Researcher: The target is the carrier domain of tyrocidine synthase 2 from Brevibacillus parabrevis.

Target sequence: APTTELEQKLVAIWEQILGVSPIGIQDHFFTLGGHSLKAIQLISRIQKECQADVPLRVLFEQPTIQALAAYVEGGE

Starting minibinder: MSEEERAERIIDFDRELLEIAKEAIENGDESIDMELAILFLKELRDLLKEFPDNKEARELIAAVEEFLRENQ

Here is the predicted structure of the unmutated complex.
């Protein structure tokens, strides 16, 4: 379950973009039906709603909400 | 995931993204965040360089570089 405000925001964003619910913070973006257009939408939404720039490489390497939240909070 | 599977995923993603970006410019489609799409194309180009023995990756790098030269 999401444990931070950031993780809660990311769950909402992923659910809207992927059209799937519920989404766990360890679910993989590409396994849930994520592809290039949806990845553009995702990163754009994160920039607007979380004021964070996430390189696409991070999504390819660690495609989960948990990892994205850690990146945004800790710069991993 | 194997290095080959990772390469295939990156290649498929980059080819689709390049097609989306080209169509958006051709059609004047402002619904696509073109600045972000271009940033992704640059990032994917660099990732594809990690697979120098993959012919498709090399061809895609060249195609992306041509697109970027024409549309920056």
């Amino acid at each position: 379950a999401p444990t931070t405000e950031l993780e809660q925001k990311l769950v909402a964003i992923w659910e809207q973009i992927l059209g799937v619910s519920p989404i766990g913070i360890q679910d993989h973006f590409f396994t849930l039906g994520g592809h290039s257009l949806k990845a553009i939408q995702l990163i754009s939404r994160i920039q607007k709603e979380c004021q964070a720039d996430v390189p696409l490489r991070v999504l390819f390497e660690q495609p989960t909400i948990q990892a994205l939240a850690a990146y945004v909070e800790g710069g991993e | 995931m194997s290095e080959e599977e990772r390469a295939e995923r990156i290649i498929d993603f980059d080819r689709e993204l390049l097609e989306i970006a080209k169509e958006a410019i051709e059609n004047g489609d402002e619904s696509i965040d073109m600045e972000l799409a271009i940033l992704f194309l640059k990032e994917l180009r660099d990732l594809l360089k990690e697979f120098p023995d993959n012919k498709e990756a090399r061809e895609l790098i060249a195609a992306v570089e041509e697109f970027l030269r024409e549309n920056q």

Modeller: All the structures and effects here are predictions from a model, untested by experiment.

Researcher: What does glutamine in place of Leu44, on the binder's second helix, do?

Modeller: Predicted affinity stays about the same. The side chain turns polar, but neither design can be placed reliably on the target, so there are no contacts to compare. The starting design remains the template, the best so far, on which each variant is built.

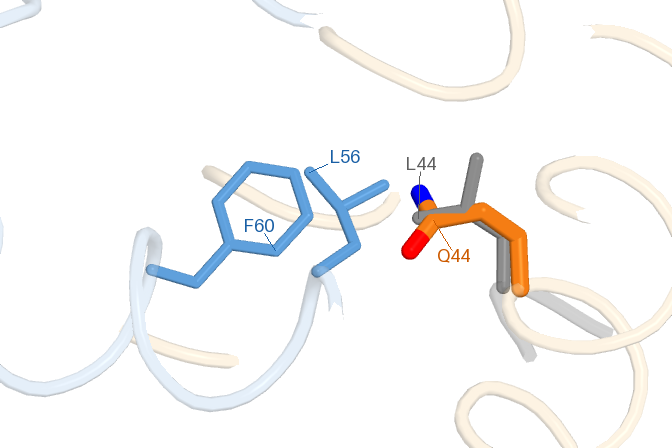
Glutamine (orange) in place of the binder's Leu44 (gray), with target Leu56 and Phe60 in blue. In every panel, a dashed line is a polar contact in that particular model; the text follows the consensus of the predictions, so the two can differ.

Researcher: And histidine in place of Asp33, in a binder loop?

Modeller: The variant is about as likely to bind, by the model. Removing the negative charge leaves the binding arrangement uncertain, and Asp33 stays.

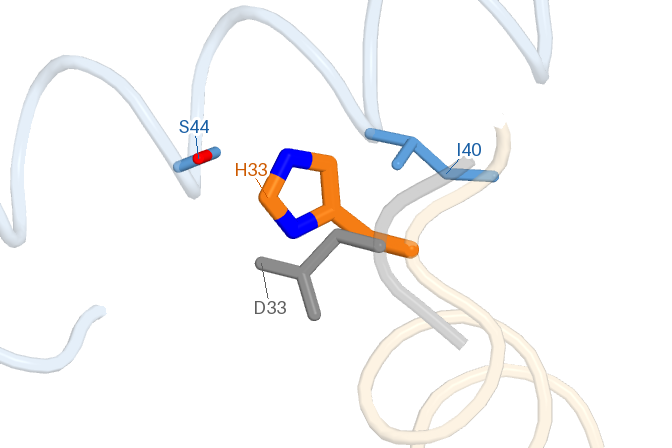
Histidine in place of binder Asp33, with target Ile40 and Ser44.

Researcher: Isoleucine in place of Leu47, on the binder's second helix?

Modeller: Predicted affinity hardly moves. The side chain branches closer to the backbone, but the docking is still unresolved and the template is unchanged.

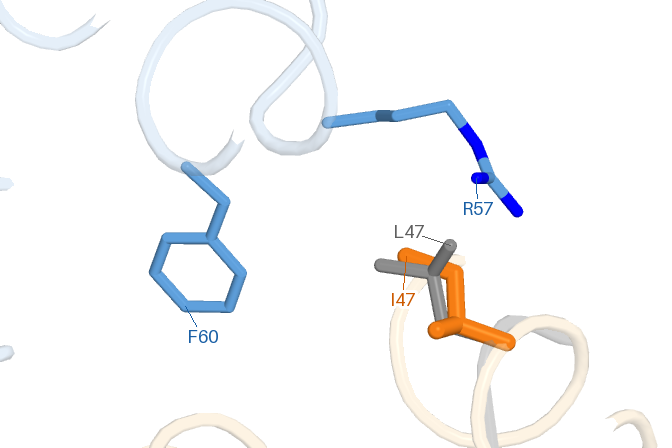
Isoleucine in place of binder Leu47, with target Arg57 and Phe60.

Researcher: What about tyrosine in place of Leu17, on the binder's first helix?

Modeller: Predicted affinity probably falls, so Leu17 stays. Tyrosine is bulkier and more polar, but there are no dependable contacts to explain the result.

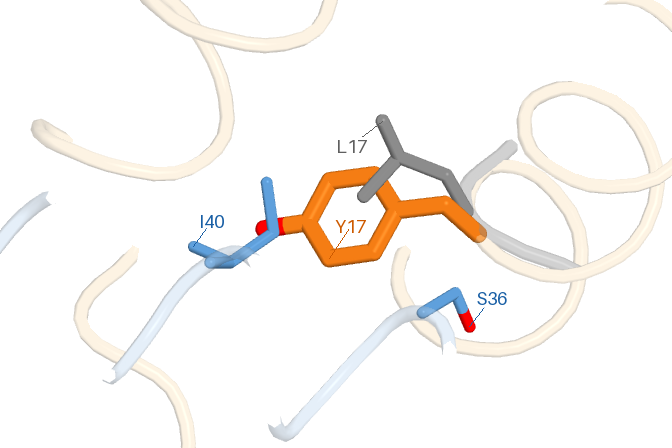
Tyrosine in place of binder Leu17, with target Ser36 and Ile40.

Researcher: Valine in place of the binder's Leu47?

Modeller: It makes no appreciable difference to predicted affinity. The shorter side chain does not settle where the binder sits, and the template keeps leucine.

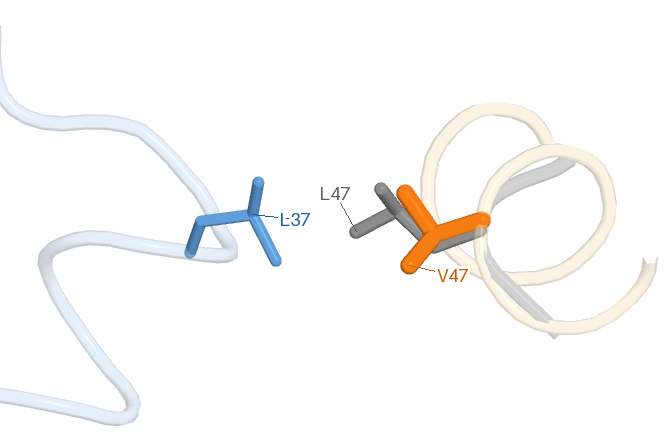
Valine in place of binder Leu47, with target Leu37 and the old binder overlaid on the new pose.

Researcher: Arginine in place of Leu39, on the binder's second helix?

Modeller: This substitution is predicted to stabilize the complex, and the variant becomes the template. The binder now has a well-defined position, with Arg39 forming a salt bridge to target Asp53. Leucine cannot pair with an acid, so the long, positively charged side chain plausibly helps orient the helix.

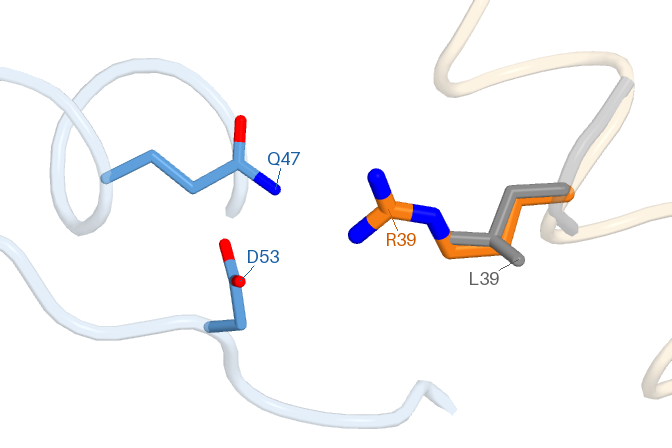
Arginine in place of binder Leu39, with target Gln47 and Asp53.

Researcher: Threonine in place of Ala37, on the same helix?

Modeller: Predicted affinity holds level. Alanine only grazes target Ile40, whereas the larger threonine rests against it. The added contact brings no evident benefit, so Ala37 stays.

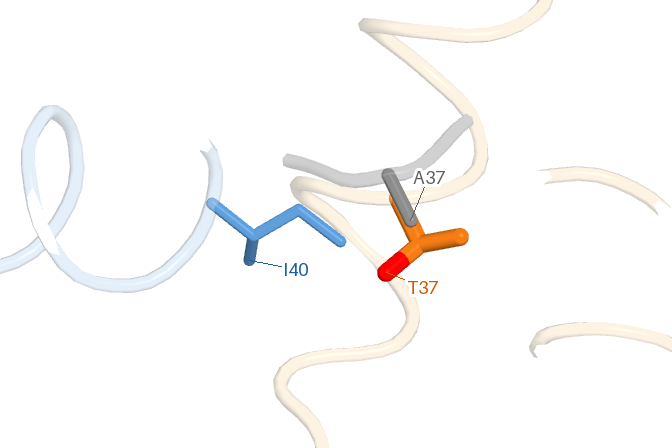
Threonine in place of binder Ala37, with target Ile40.

Researcher: How does phenylalanine in place of Arg9, on the binder's first helix, fare?

Modeller: Predicted affinity rises, and Phe9 joins the template. Arginine lies against target Phe60, while phenylalanine reaches both Phe60 and Phe30. An uncharged ring probably suits this aromatic patch better. Elsewhere, binder Leu47 gains contact with target Phe60, and binder Leu17 loses contact with target Ser36.

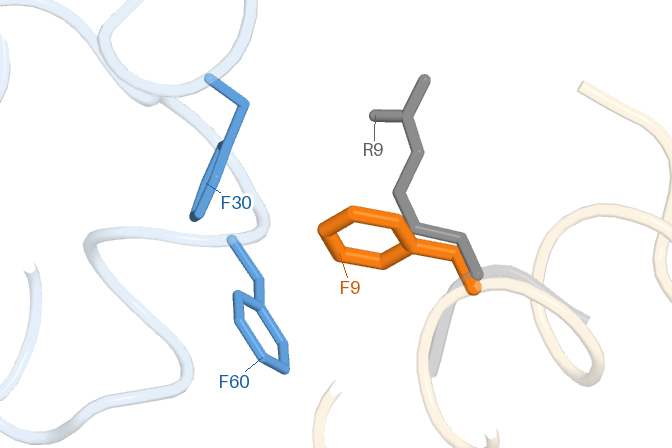
Phenylalanine in place of binder Arg9, with target Phe30 and Phe60.

Researcher: Methionine in place of Phe40, on the binder's second helix?

Modeller: By the model, this variant is slightly more likely to bind, and it is carried forward. Methionine keeps the ring's contacts with target Ala39, Ile40 and Leu56, though here it loses Ile43. A flexible chain may fit this hydrophobic surface a little more comfortably than a rigid ring.

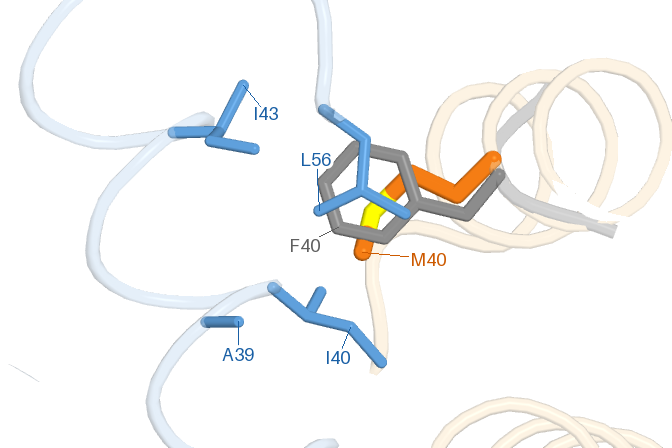
Methionine in place of binder Phe40, with target Ala39, Ile40, Ile43 and Leu56.

Researcher: And valine in place of the binder's Phe9?

Modeller: That is predicted to destabilize the complex, so Phe9 stays. Valine still touches target Phe60 but not Phe30, and binder Glu16 and Ile20 both lose hold of target Ser36. New contacts, from binder Phe13 to target His35 and binder Leu47 to target Arg57, apparently do not compensate. Since arginine also misses Phe30, spanning both target rings seems to matter more than being hydrophobic alone.

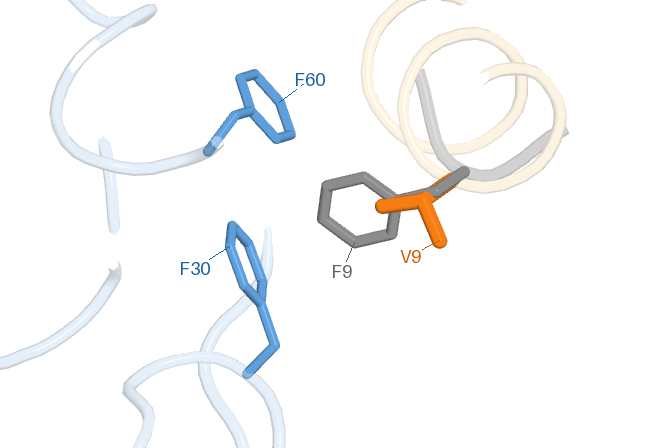
Valine in place of binder Phe9, with target Phe30 and Phe60.

Researcher: Tryptophan in place of Ile32, in the binder's loop?

Modeller: Predicted affinity falls, and the template keeps Ile32. Isoleucine just brushes target Leu37, while tryptophan presses against Leu37 and Ile40, and binder Leu47 picks up target Arg57. However, binder Ile20 parts from target Ser36 and Leu37, and binder Asp33 loses its hydrogen bond to target Ser44. The large ring may make room for itself at its neighbours' expense.

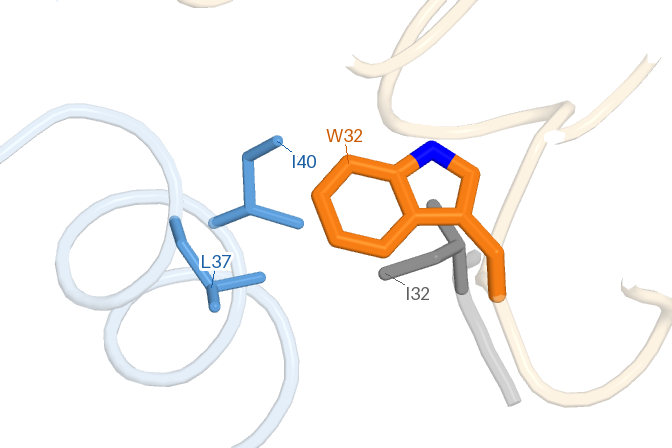
Tryptophan in place of binder Ile32, with target Leu37 and Ile40.

Researcher: What does glutamine in place of Leu44 do on the current template?

Modeller: Predicted affinity is essentially unchanged, so Leu44 stays. Either side chain sits against target Leu56 and Phe60. Binder Phe13 gains contact with target His35, while the salt bridge from binder Arg39 to target Asp53 disappears, suggesting that this interface can manage without it.

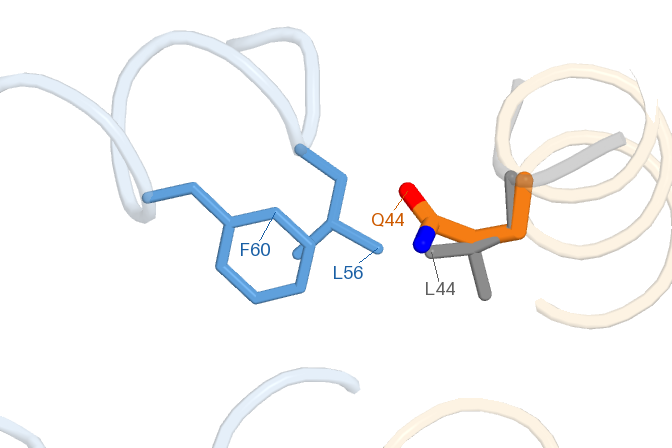
Glutamine in place of binder Leu44, with target Leu56 and Phe60.

Researcher: Isoleucine in place of Leu36, on the binder's second helix?

Modeller: The model makes this variant more likely to bind, and it becomes the template. Both side chains meet target Ile40, Ile43 and Ser44. The difference appears nearby, where binder Asp33 now nestles against target Ser44 and forms a salt bridge with target Lys48. Isoleucine's different branching may let the loop sit closer.

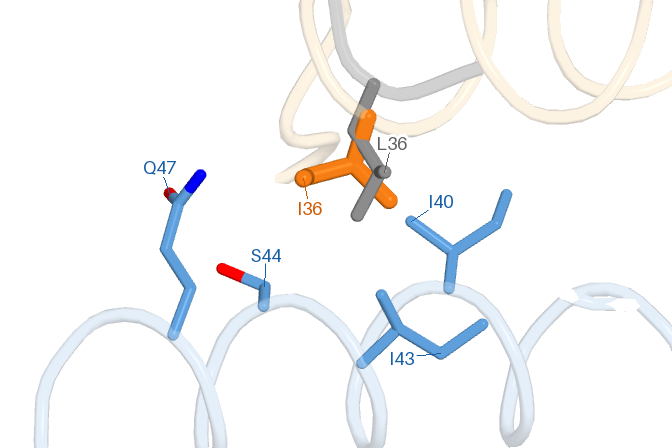
Isoleucine in place of binder Leu36, with target Ile40, Ile43, Ser44 and Gln47.

Researcher: And tyrosine in place of that Ile36?

Modeller: Predicted affinity falls sharply, so Ile36 stays. Tyrosine keeps target Ile43 and Ser44 and adds packing and a hydrogen bond to Gln47, but gives up Ile40. Binder Met40 also loses the contact with target Ile43 that it has in the template, although binder Ile32 gains target Leu37. The ring is probably too large here, and a hydrogen bond seems a poor trade for snug hydrophobic packing.

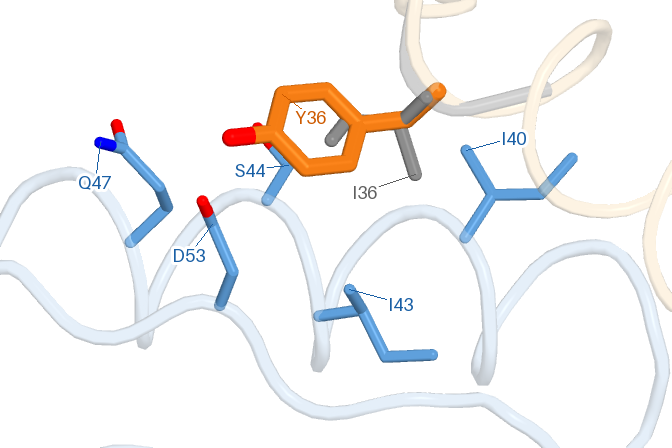
Tyrosine in place of binder Ile36, with target Ile40, Ile43, Ser44, Gln47 and Asp53.

Researcher: Which design comes out best overall?

Modeller: The one combining Phe9, Ile36, Arg39 and Met40, which by the model is far more likely to bind than the start.

Its sequence: MSEEERAEFIIDFDRELLEIAKEAIENGDESIDMEIAIRMLKELRDLLKEFPDNKEARELIAAVEEFLRENQ

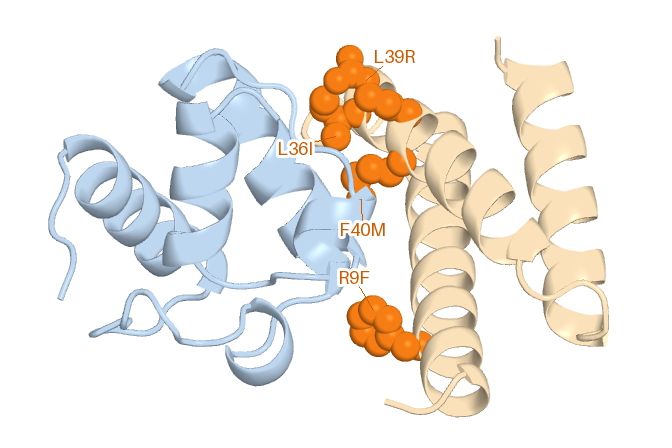
The final complex, with the target in pale blue, the binder in pale orange and the side chains that differ from the start as orange spheres.

Researcher: What does this target want from a binder?

Modeller: The predictions favor a closely fitted hydrophobic face across the binder's first two helices. Aromatic rings at binder positions 9 and 13 cover target Phe30 and Phe60, and binder Ile10, Leu44 and Leu47 also meet Phe60, though position 44 tolerates glutamine. Target Ile40 and Ile43 are best served by a compact, branched isoleucine at binder position 36 and, by a small margin, a flexible methionine at 40. Binder Leu17 and Ile20 extend this face to target Ile40 and Leu37, respectively.

Polar partners complete the modelled interface. Binder Arg39 pairs with target Asp53, and binder Asp33 with target Ser44 and Lys48. Binder Glu16 hydrogen-bonds to target Ser36, and binder Glu43 to the backbone of target Leu56.

The predictions disfavor valine or arginine at binder position 9, tryptophan at 32, probably tyrosine at 17, and above all tyrosine at 36. They favor added bulk where it reaches a matching surface while leaving the neighbouring contacts largely intact.